# Reading a minibinder's interface with PhoU, change by change

Target, the phosphate-specific transport system accessory protein PhoU: MDRHFDEELQKVKKHLLEMAVMVEEEITKALEALKKRNDRMAAEVEKIDHEVDKYEIAIEDQCIELIARHQPVGTDLRFLVGVIKMNNDLERMGDHAVNIADQVGYILKQVRHKPVANIWAMAKEVKAMLRDSVESFVNNDPDRAQRVCERDSTVDRMRDETIRILLTHMLEEPEQVGSAISYVLVAKNLERIADLSTNICEDVIYITEARVIKHHAEEEKS

Starting minibinder, 65 residues: MDKFFEEMFKKLKKEAGGDPKILIEKFADWFDNLSDKSTDEFAKWLKEKILEEKKENPDLIKLFQ

Predicted complex (target, then binder):
């Protein structure tokens, strides 16, 4: 493949990493707005999400143009197709961050809820999974991708524990039900971001080691 | 909608066999599967249900404390 094509692939990688940083910023700002009960900060998340949406369109167009112009094959084609798939997953993660931020306005109108430290721990884990999933894709690193997939059970356990705590709070203080439901939805959206991160990592593993992973899974089914 | 929530609560309460810890876990699992559209209606129903249950069963809360 010629030098110009390789330069364009590096530009795609750079734009994809920039998009991922913006999505992580959305998550961070949404959770900070929730923690500080700051509706103005929550509104800023949507502004970042508009930029994420622009990146998604631009990256997809860039990938389609490179496929049409250069007719890549093998590894290069698989990379560009994978970028288009991950691009959609990143945009959906941004949507989930906006959903988290949307809960701030509702929570501000409710009776103040007891602290739910599990949500902040969950957010930290999810942001790390996001970062590692994108790095595994860009660097073609299936071992990192596998480690991200293994962390999903930790997020699942955190979500389950958070829901149990919130239900107990609802029973103790029924006036807190409204805000407690919002925190359940926050945990649900965080878990969905983790799921999307594992989707990215499953794609990395499939594209890089699809033959090996498929054969091992079939042998262990019995 | 209130009738749908009431029927699910009765089902989960029956499945929990009178154990409040099991009921909370089953209710949490069910709640996790609700659509975002149903959340506001559910929150209103749940608040009223909890207040009703506390009135009819004043010792219920002590099982969770």
């Amino acid at each position: 493949m010629d030098r110009h094509f390789d330069e364009e692939l590096q530009k795609v990688k750079k734009h994809l990493l920039e998009m991922a940083v913006m999505v992580e910023e959305e998550i961070t700002k949404a959770l900070e707005a929730l923690k500080k009960r700051n509706d103005r900060m929550a509104a800023e998340v949507e502004k970042i999400d508009h930029e994420v949406d622009k990146y998604e369109i631009a990256i997809e167009d860039q990938c389609i143009e490179l496929i049409a112009r250069h007719q890549p094959v093998g590894t290069d084609l698989r990379f560009l197709v994978g970028v288009i798939k991950m691009n959609n997953d990143l945009e959906r993660m941004g949507d989930h961050a906006v959903n988290i931020a949307d809960q701030v306005g509702y929570i501000l109108k409710q009776v103040r809820h007891k602290p739910v430290a599990n949500i902040w721990a969950m957010a930290k884990e999810v942001k790390a999974m996001l970062r590692d999933s994108v790095e595994s894709f860009v660097n073609n690193d299936p071992d990192r991708a596998q480690r991200v997939c293994e962390r999903d059970s930790t997020v699942d356990r955190m979500r389950d524990e958070t829901i149990r705590i919130l239900l107990t709070h609802m029973l103790e203080e029924p006036e807190q039900v409204g805000s407690a439901i919002s925190y359940v939805l926050v945990a649900k959206n965080l878990e969905r971001i983790a799921d999307l991160s594992t989707n990215i990592c499953e794609d990395v593993i499939y594209i890089t080691e699809a033959r090996v992973i498929k054969h091992h899974a079939e042998e262990e089914k019995s | 909608m209130d009738k749908f929530f009431e029927e699910m609560f009765k089902k989960l309460k029956k499945e929990a066999g009178g154990d409040p810890k099991i009921l909370i876990e089953k209710f949490a699992d069910w709640f996790d599967n609700l659509s975002d559209k149903s959340t506001d209606e559910f929150a209103k129903w749940l608040k009223e249900k909890i207040l009703e249950e506390k009135k009819e069963n004043p010792d219920l809360i002590k099982l969770f404390q």

The site on PhoU is almost entirely helical. It offers nonpolar side chains, including Leu167, Met170, Leu171, Ile181, Val184 and Leu185, along with aromatic Tyr106 and basic Lys109, Arg159, Arg164 and Lys188.

Every structure and shift in binding described here is computed, and none is measured. Each mutant is built on and compared with the baseline, the best design so far. The first baseline is the starting binder, which cannot be placed reliably on PhoU.

## N33Y+L34R

Binder Asn33 lies in helix 2 and Leu34 in the following loop, neither with assignable contacts. The pair is predicted to be harmless but no help, and is dropped. The mutant's placement is also uncertain, so contacts offer no explanation.

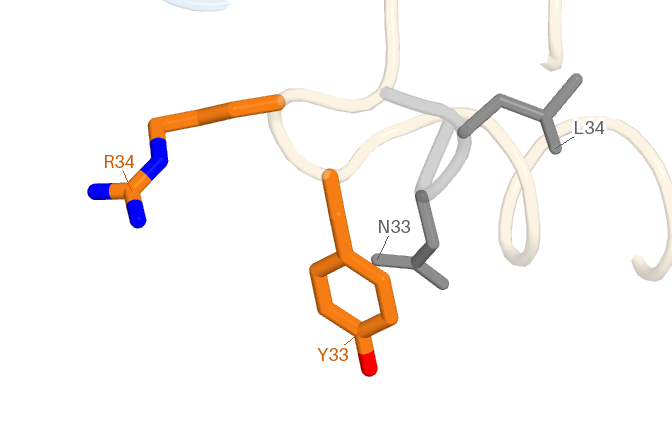
N33Y+L34R, with old side chains gray and new ones orange; target residues, blue in other close-ups, are too distant to draw. These views use one predicted model apiece and draw its polar contacts as dashes; the text goes by what most predictions agree on, which may be fewer bonds.

## D40N

This change removes the charge of binder Asp40 in helix 3, whose partners are unknown. It is computed to be unfavorable, so Asp40 stays. With no dependable pose, the cause is unclear.

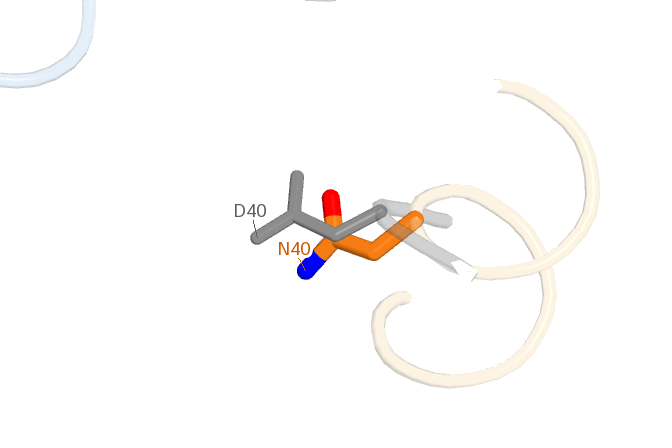
D40N, with no target residue near enough to draw.

## I24D+L51F

Binder Ile24 (helix 2) becomes acidic and Leu51 (helix 3) aromatic; neither has defined contacts beforehand. The mutant is a poorer predicted binder and is set aside. It too lacks a reliable pose, and neither change can be singled out.

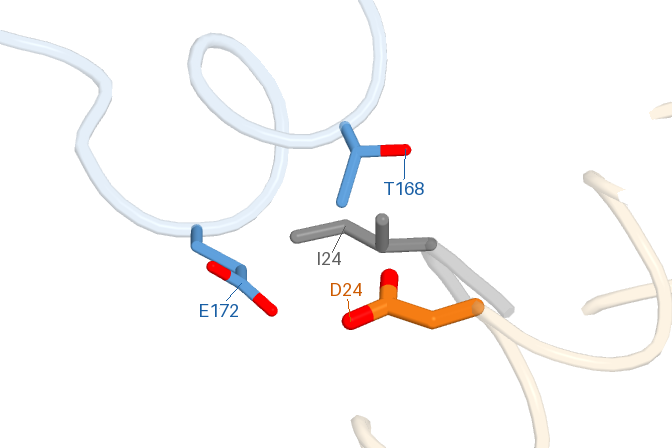
I24D, shown with target Thr168 and Glu172.

## K21E+L60P

Binder Lys21 (helix 2) reverses charge and Leu60 (helix 4) becomes proline, again without known prior contacts. The result is a far better predicted binder and becomes the baseline.

The binder now settles into a definite pose, with Glu21 against target Ile163 and Arg164, and Pro60 against target Leu171. Glutamate plausibly suits the arginine better than lysine does, while proline's rigid ring may steady the backbone as it covers the leucine. The credit belongs to the pair.

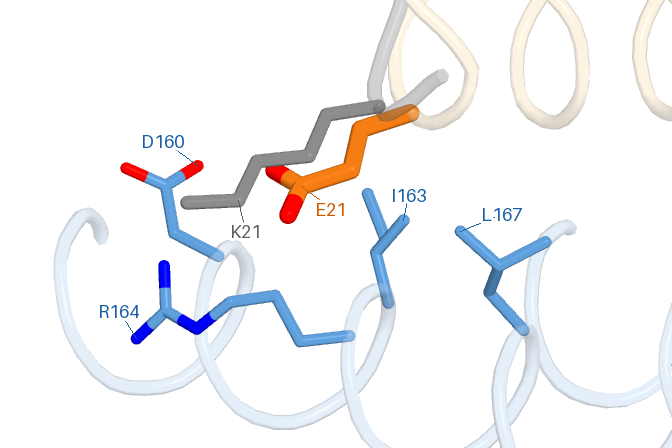
K21E, shown with target Asp160, Ile163, Arg164 and Leu167.

## D36E

Binder Asp36, in helix 3, makes no lasting contact with PhoU. Lengthening it by a methylene is predicted to be helpful, and the change is kept. Glu36 rests against target Tyr106, as binder Asp40 now does too. The extra reach may help this baseline engage the ring.

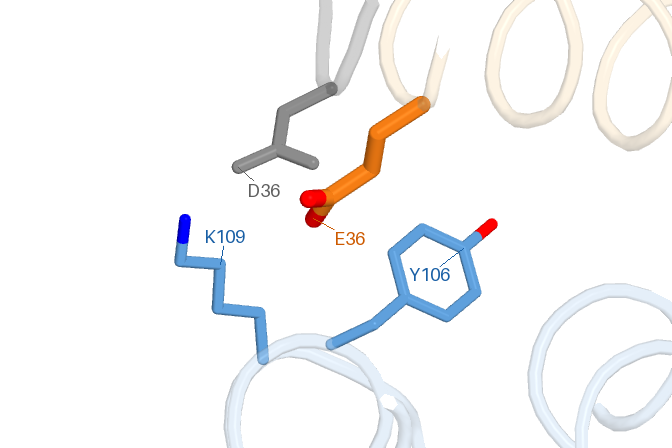
D36E beside target Tyr106 and Lys109.

## E36Y

Binder Glu36, lying against target Tyr106, becomes aromatic. The change is computed to be unfavorable, and Glu36 remains. Tyr36 still touches that ring and adds a hydrogen bond to the backbone of target Gly105, so contacts alone do not explain the loss. Giving up a negative charge near target Lys109 may be the cost.

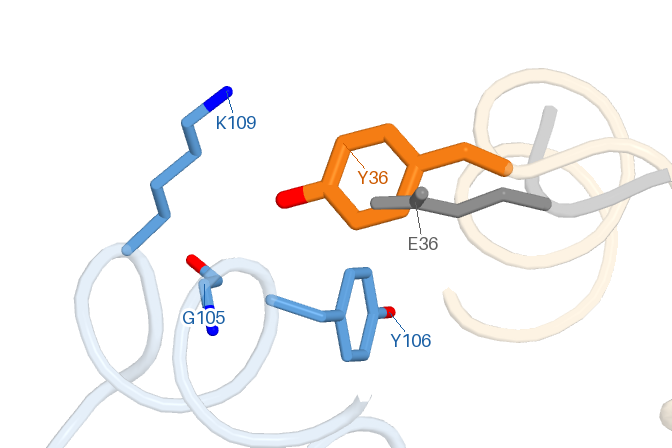
E36Y with target Gly105, Tyr106 and Lys109.

## I24L+T39K

Binder Ile24 sits against target Leu167, Met170 and Val184, while Thr39, in helix 3, has no consistent partner. Together the changes are computed to be favorable, and both enter the baseline.

Leu24 keeps the same neighbors, and Lys39 lies against target Tyr106. Elsewhere, binder Phe31 gains packing against that tyrosine while binder Asp40 loses it. Binder Asp32 now hydrogen-bonds to target Gln103, and binder Phe42 meets target Ile181. Leucine's different branching and lysine's long hydrocarbon stem may together seat the helices better.

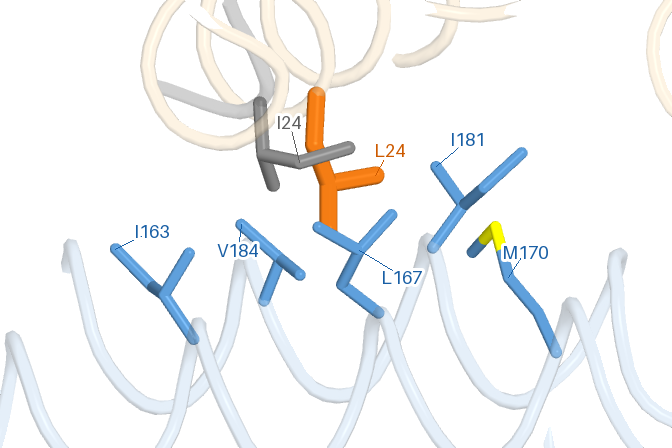
I24L among target Ile163, Leu167, Met170, Ile181 and Val184.

## F42Y+K54H

In binder helix 3, Phe42 touches target Ile181, and Lys54 hydrogen-bonds to the backbone of target Leu171 and Glu172. This pair is predicted to be very harmful and is discarded.

Neither new residue holds a contact. The pose shifts, separating binder Glu21 from target Ile163, and binder Glu36 and Asp40 from target Tyr106. Histidine may be too short to reach the backbone, or tyrosine's hydroxyl may fit poorly in nonpolar surroundings.

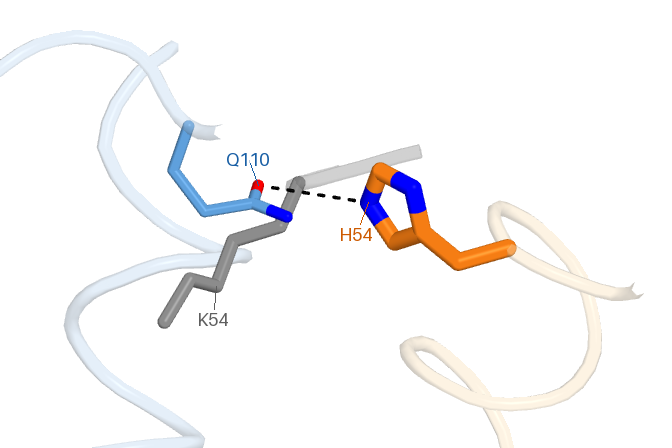
K54H, shown with target Gln110.

## K39Y+F64K

Binder Lys39 leans on target Tyr106, and Phe64, in helix 4, covers target Leu167, Met170 and Leu171. The mutant is a much poorer predicted binder, so the baseline stands. No reliable pose survives. Putting a charge on that nonpolar patch is a likely cause, although Tyr39 may contribute.

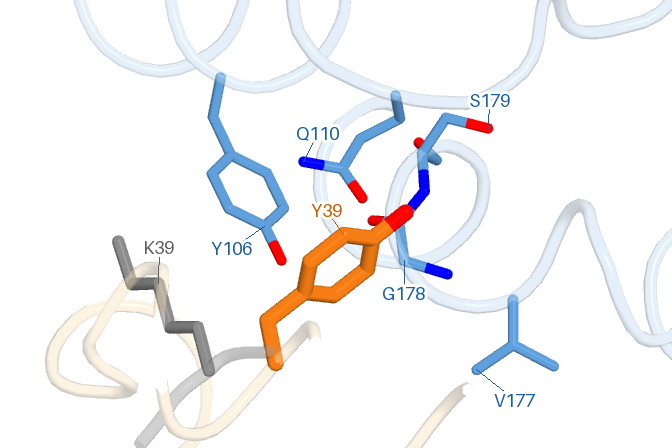
K39Y, overlaid near target Tyr106, Gln110 and Val177.

## A28I+K47Y

Binder Ala28 (helix 2) nestles against target Val184 and Leu185. Binder Lys47 (helix 3) touches target Pro174 and forms a salt bridge with Glu175. Replacing both is computed to be strongly unfavorable, and neither change is kept. The binder's placement becomes uncertain, perhaps because isoleucine crowds a tight spot or because tyrosine cannot supply the charge pair.

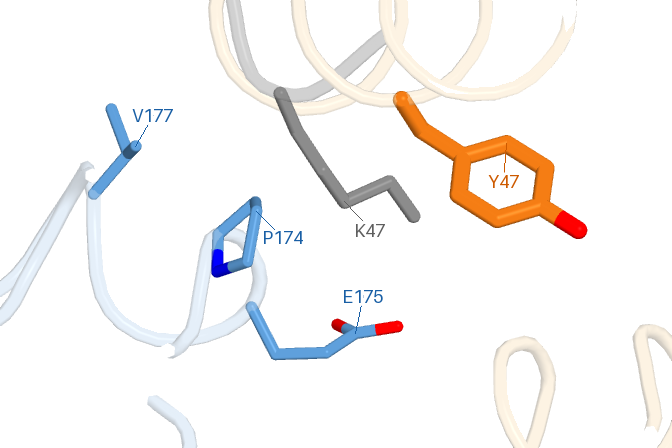
K47Y, overlaid near target Pro174, Glu175 and Val177.

## D40N on the current baseline

Binder Asp40 now hydrogen-bonds to target Tyr106. This time the amide is predicted to be harmless, though it brings no clear gain and is not adopted. Asn40 preserves the bond, while binder Phe64 loses touch with target Met170. The charge seems dispensable here, yet the same change was unfavorable in the starting binder, so its effect appears to depend on context.

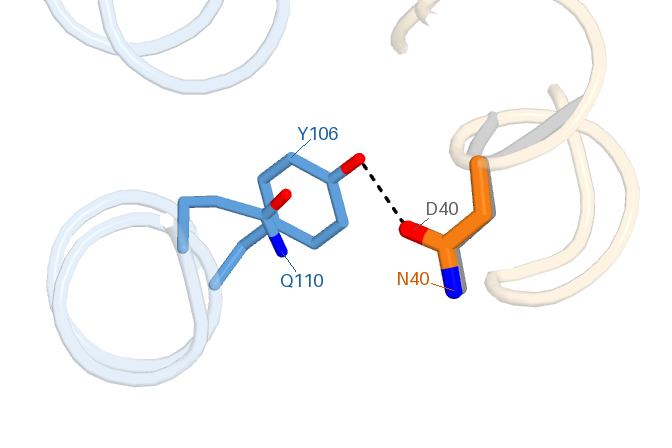
D40N beside target Tyr106 and Gln110.

## L23A+F31W

In binder helix 2, Leu23 has no stable target contact, while Phe31 touches target Tyr106 and Ile181. Predicted binding is about unchanged, and the baseline stays. Ala23 remains out of contact, and Trp31 extends the existing packing to target Ser182 and Leu185. A larger ring apparently fits, though any benefit could be masked by the loss of Leu23.

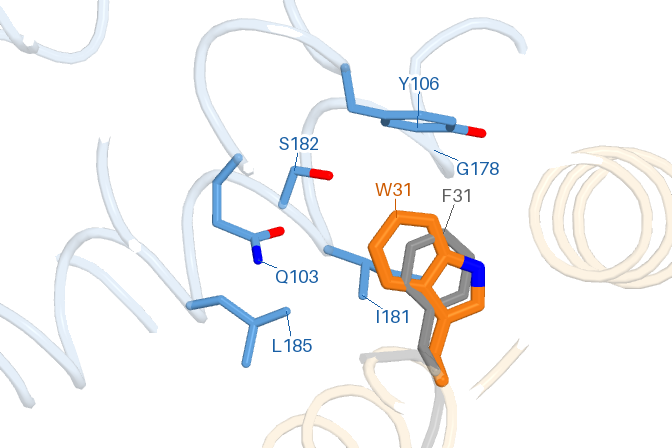
F31W among target Tyr106, Ile181, Ser182 and Leu185.

## E36D

Binder Glu36 now both touches target Tyr106 and forms a salt bridge with target Lys109. Returning to aspartate is computed to be neutral, and Glu36 is retained. Asp36 gives up the ring but keeps the bridge. The length that helped earlier may matter less now that binder Lys39 and Phe31 also engage the tyrosine.

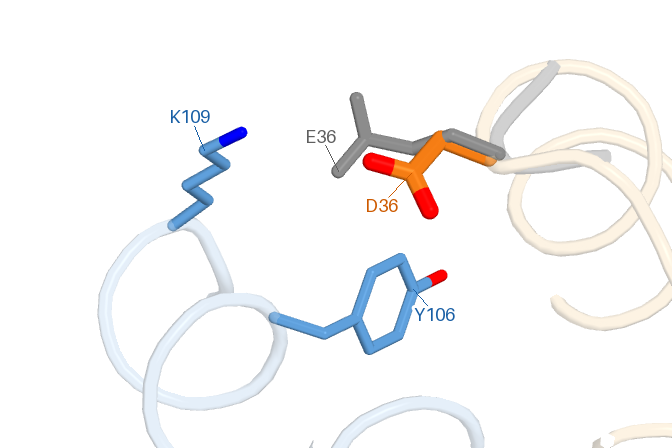
E36D beside target Tyr106 and Lys109.

## A28K+F31Y

Binder Ala28 faces target Val184 and Leu185, and binder Phe31 contacts target Tyr106 and Ile181. The changes are predicted to be severely harmful and are dropped. The mutant has no trustworthy pose. Both mutants that enlarge Ala28 fare badly, suggesting limited room, but each carries a second change.

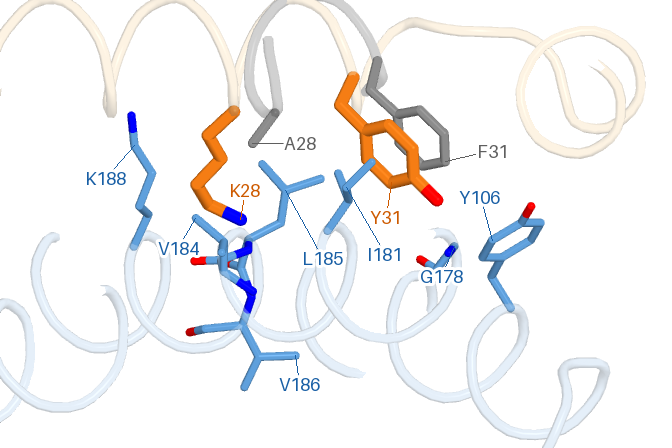
A28K+F31Y, overlaid near target Tyr106, Ile181, Val184, Leu185 and Lys188.

## E25K+F31Y

Binder Glu25, in helix 2, pairs with target Arg159 and touches Ile163; binder Phe31 again starts against target Tyr106 and Ile181. This mutant is a far poorer predicted binder, leaving the baseline in place.

Its pose is also unresolved. Lys25 would put a positive charge beside the arginine, a plausible source of repulsion. However, both mutants containing Tyr31 lose heavily, so its hydroxyl may share the blame.

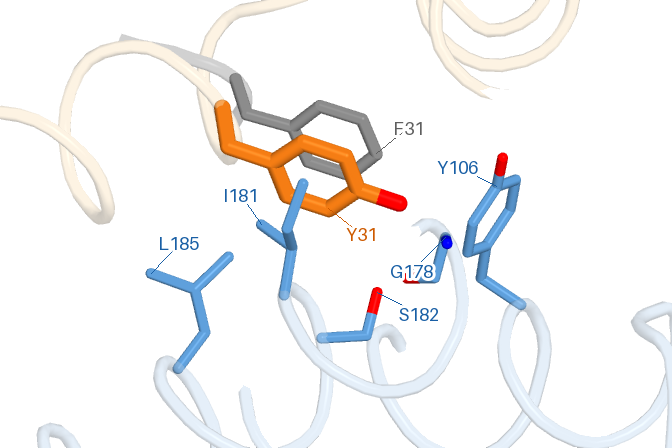
F31Y, overlaid near target Tyr106, Gly178, Ile181, Ser182 and Leu185.

## K21E+I24L+D36E+T39K+L60P

The best design overall combines these changes. It is a far better predicted binder than the start, with a confidently modelled interface.

Its sequence: MDKFFEEMFKKLKKEAGGDPEILLEKFADWFDNLSEKSKDEFAKWLKEKILEEKKENPDPIKLFQ

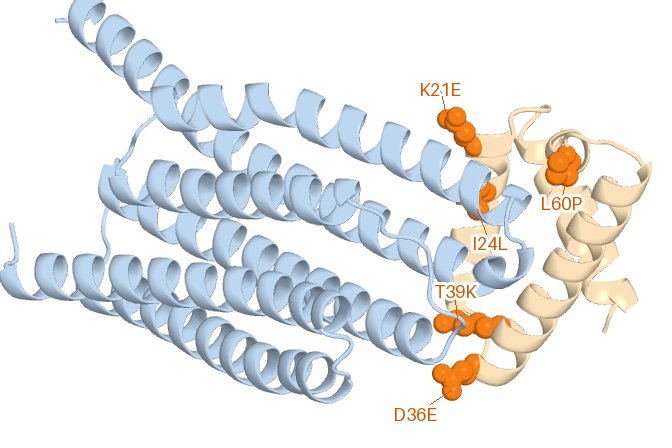
The whole complex, with PhoU pale blue, the binder pale orange and side chains that differ from the start as orange spheres.

## What PhoU wants from a binder

The predictions favor a nonpolar center. Binder Leu24 and Phe64 cover target Leu167 and Met170, and binder Ile50, Pro60 and Ile61 gather around target Leu171. Binder Phe27, Phe31 and Phe42 meet target Ile181, while small Ala28 fits against target Val184 and Leu185.

Around this center they favor complementary charges: acids at binder positions 21, 25, 29 and 36 face target Arg164, Arg159, Lys188 and Lys109, respectively. Binder Lys47 pairs with target Glu175, and Lys54 reaches the target backbone. Target Tyr106 takes packing from binder positions 31 and 39 and a hydrogen bond from position 40, whether acid or amide. Some of these roles, including those of positions 27, 29, 50 and 61, rest on the modelled structure alone.

The predictions disfavor tyrosine at binder position 36. On the less certain evidence of paired changes, they also argue against bulk at 28, positive charge at 25 or 64, ring hydroxyls at 31 or 42, and replacing the lysines at 47 and 54.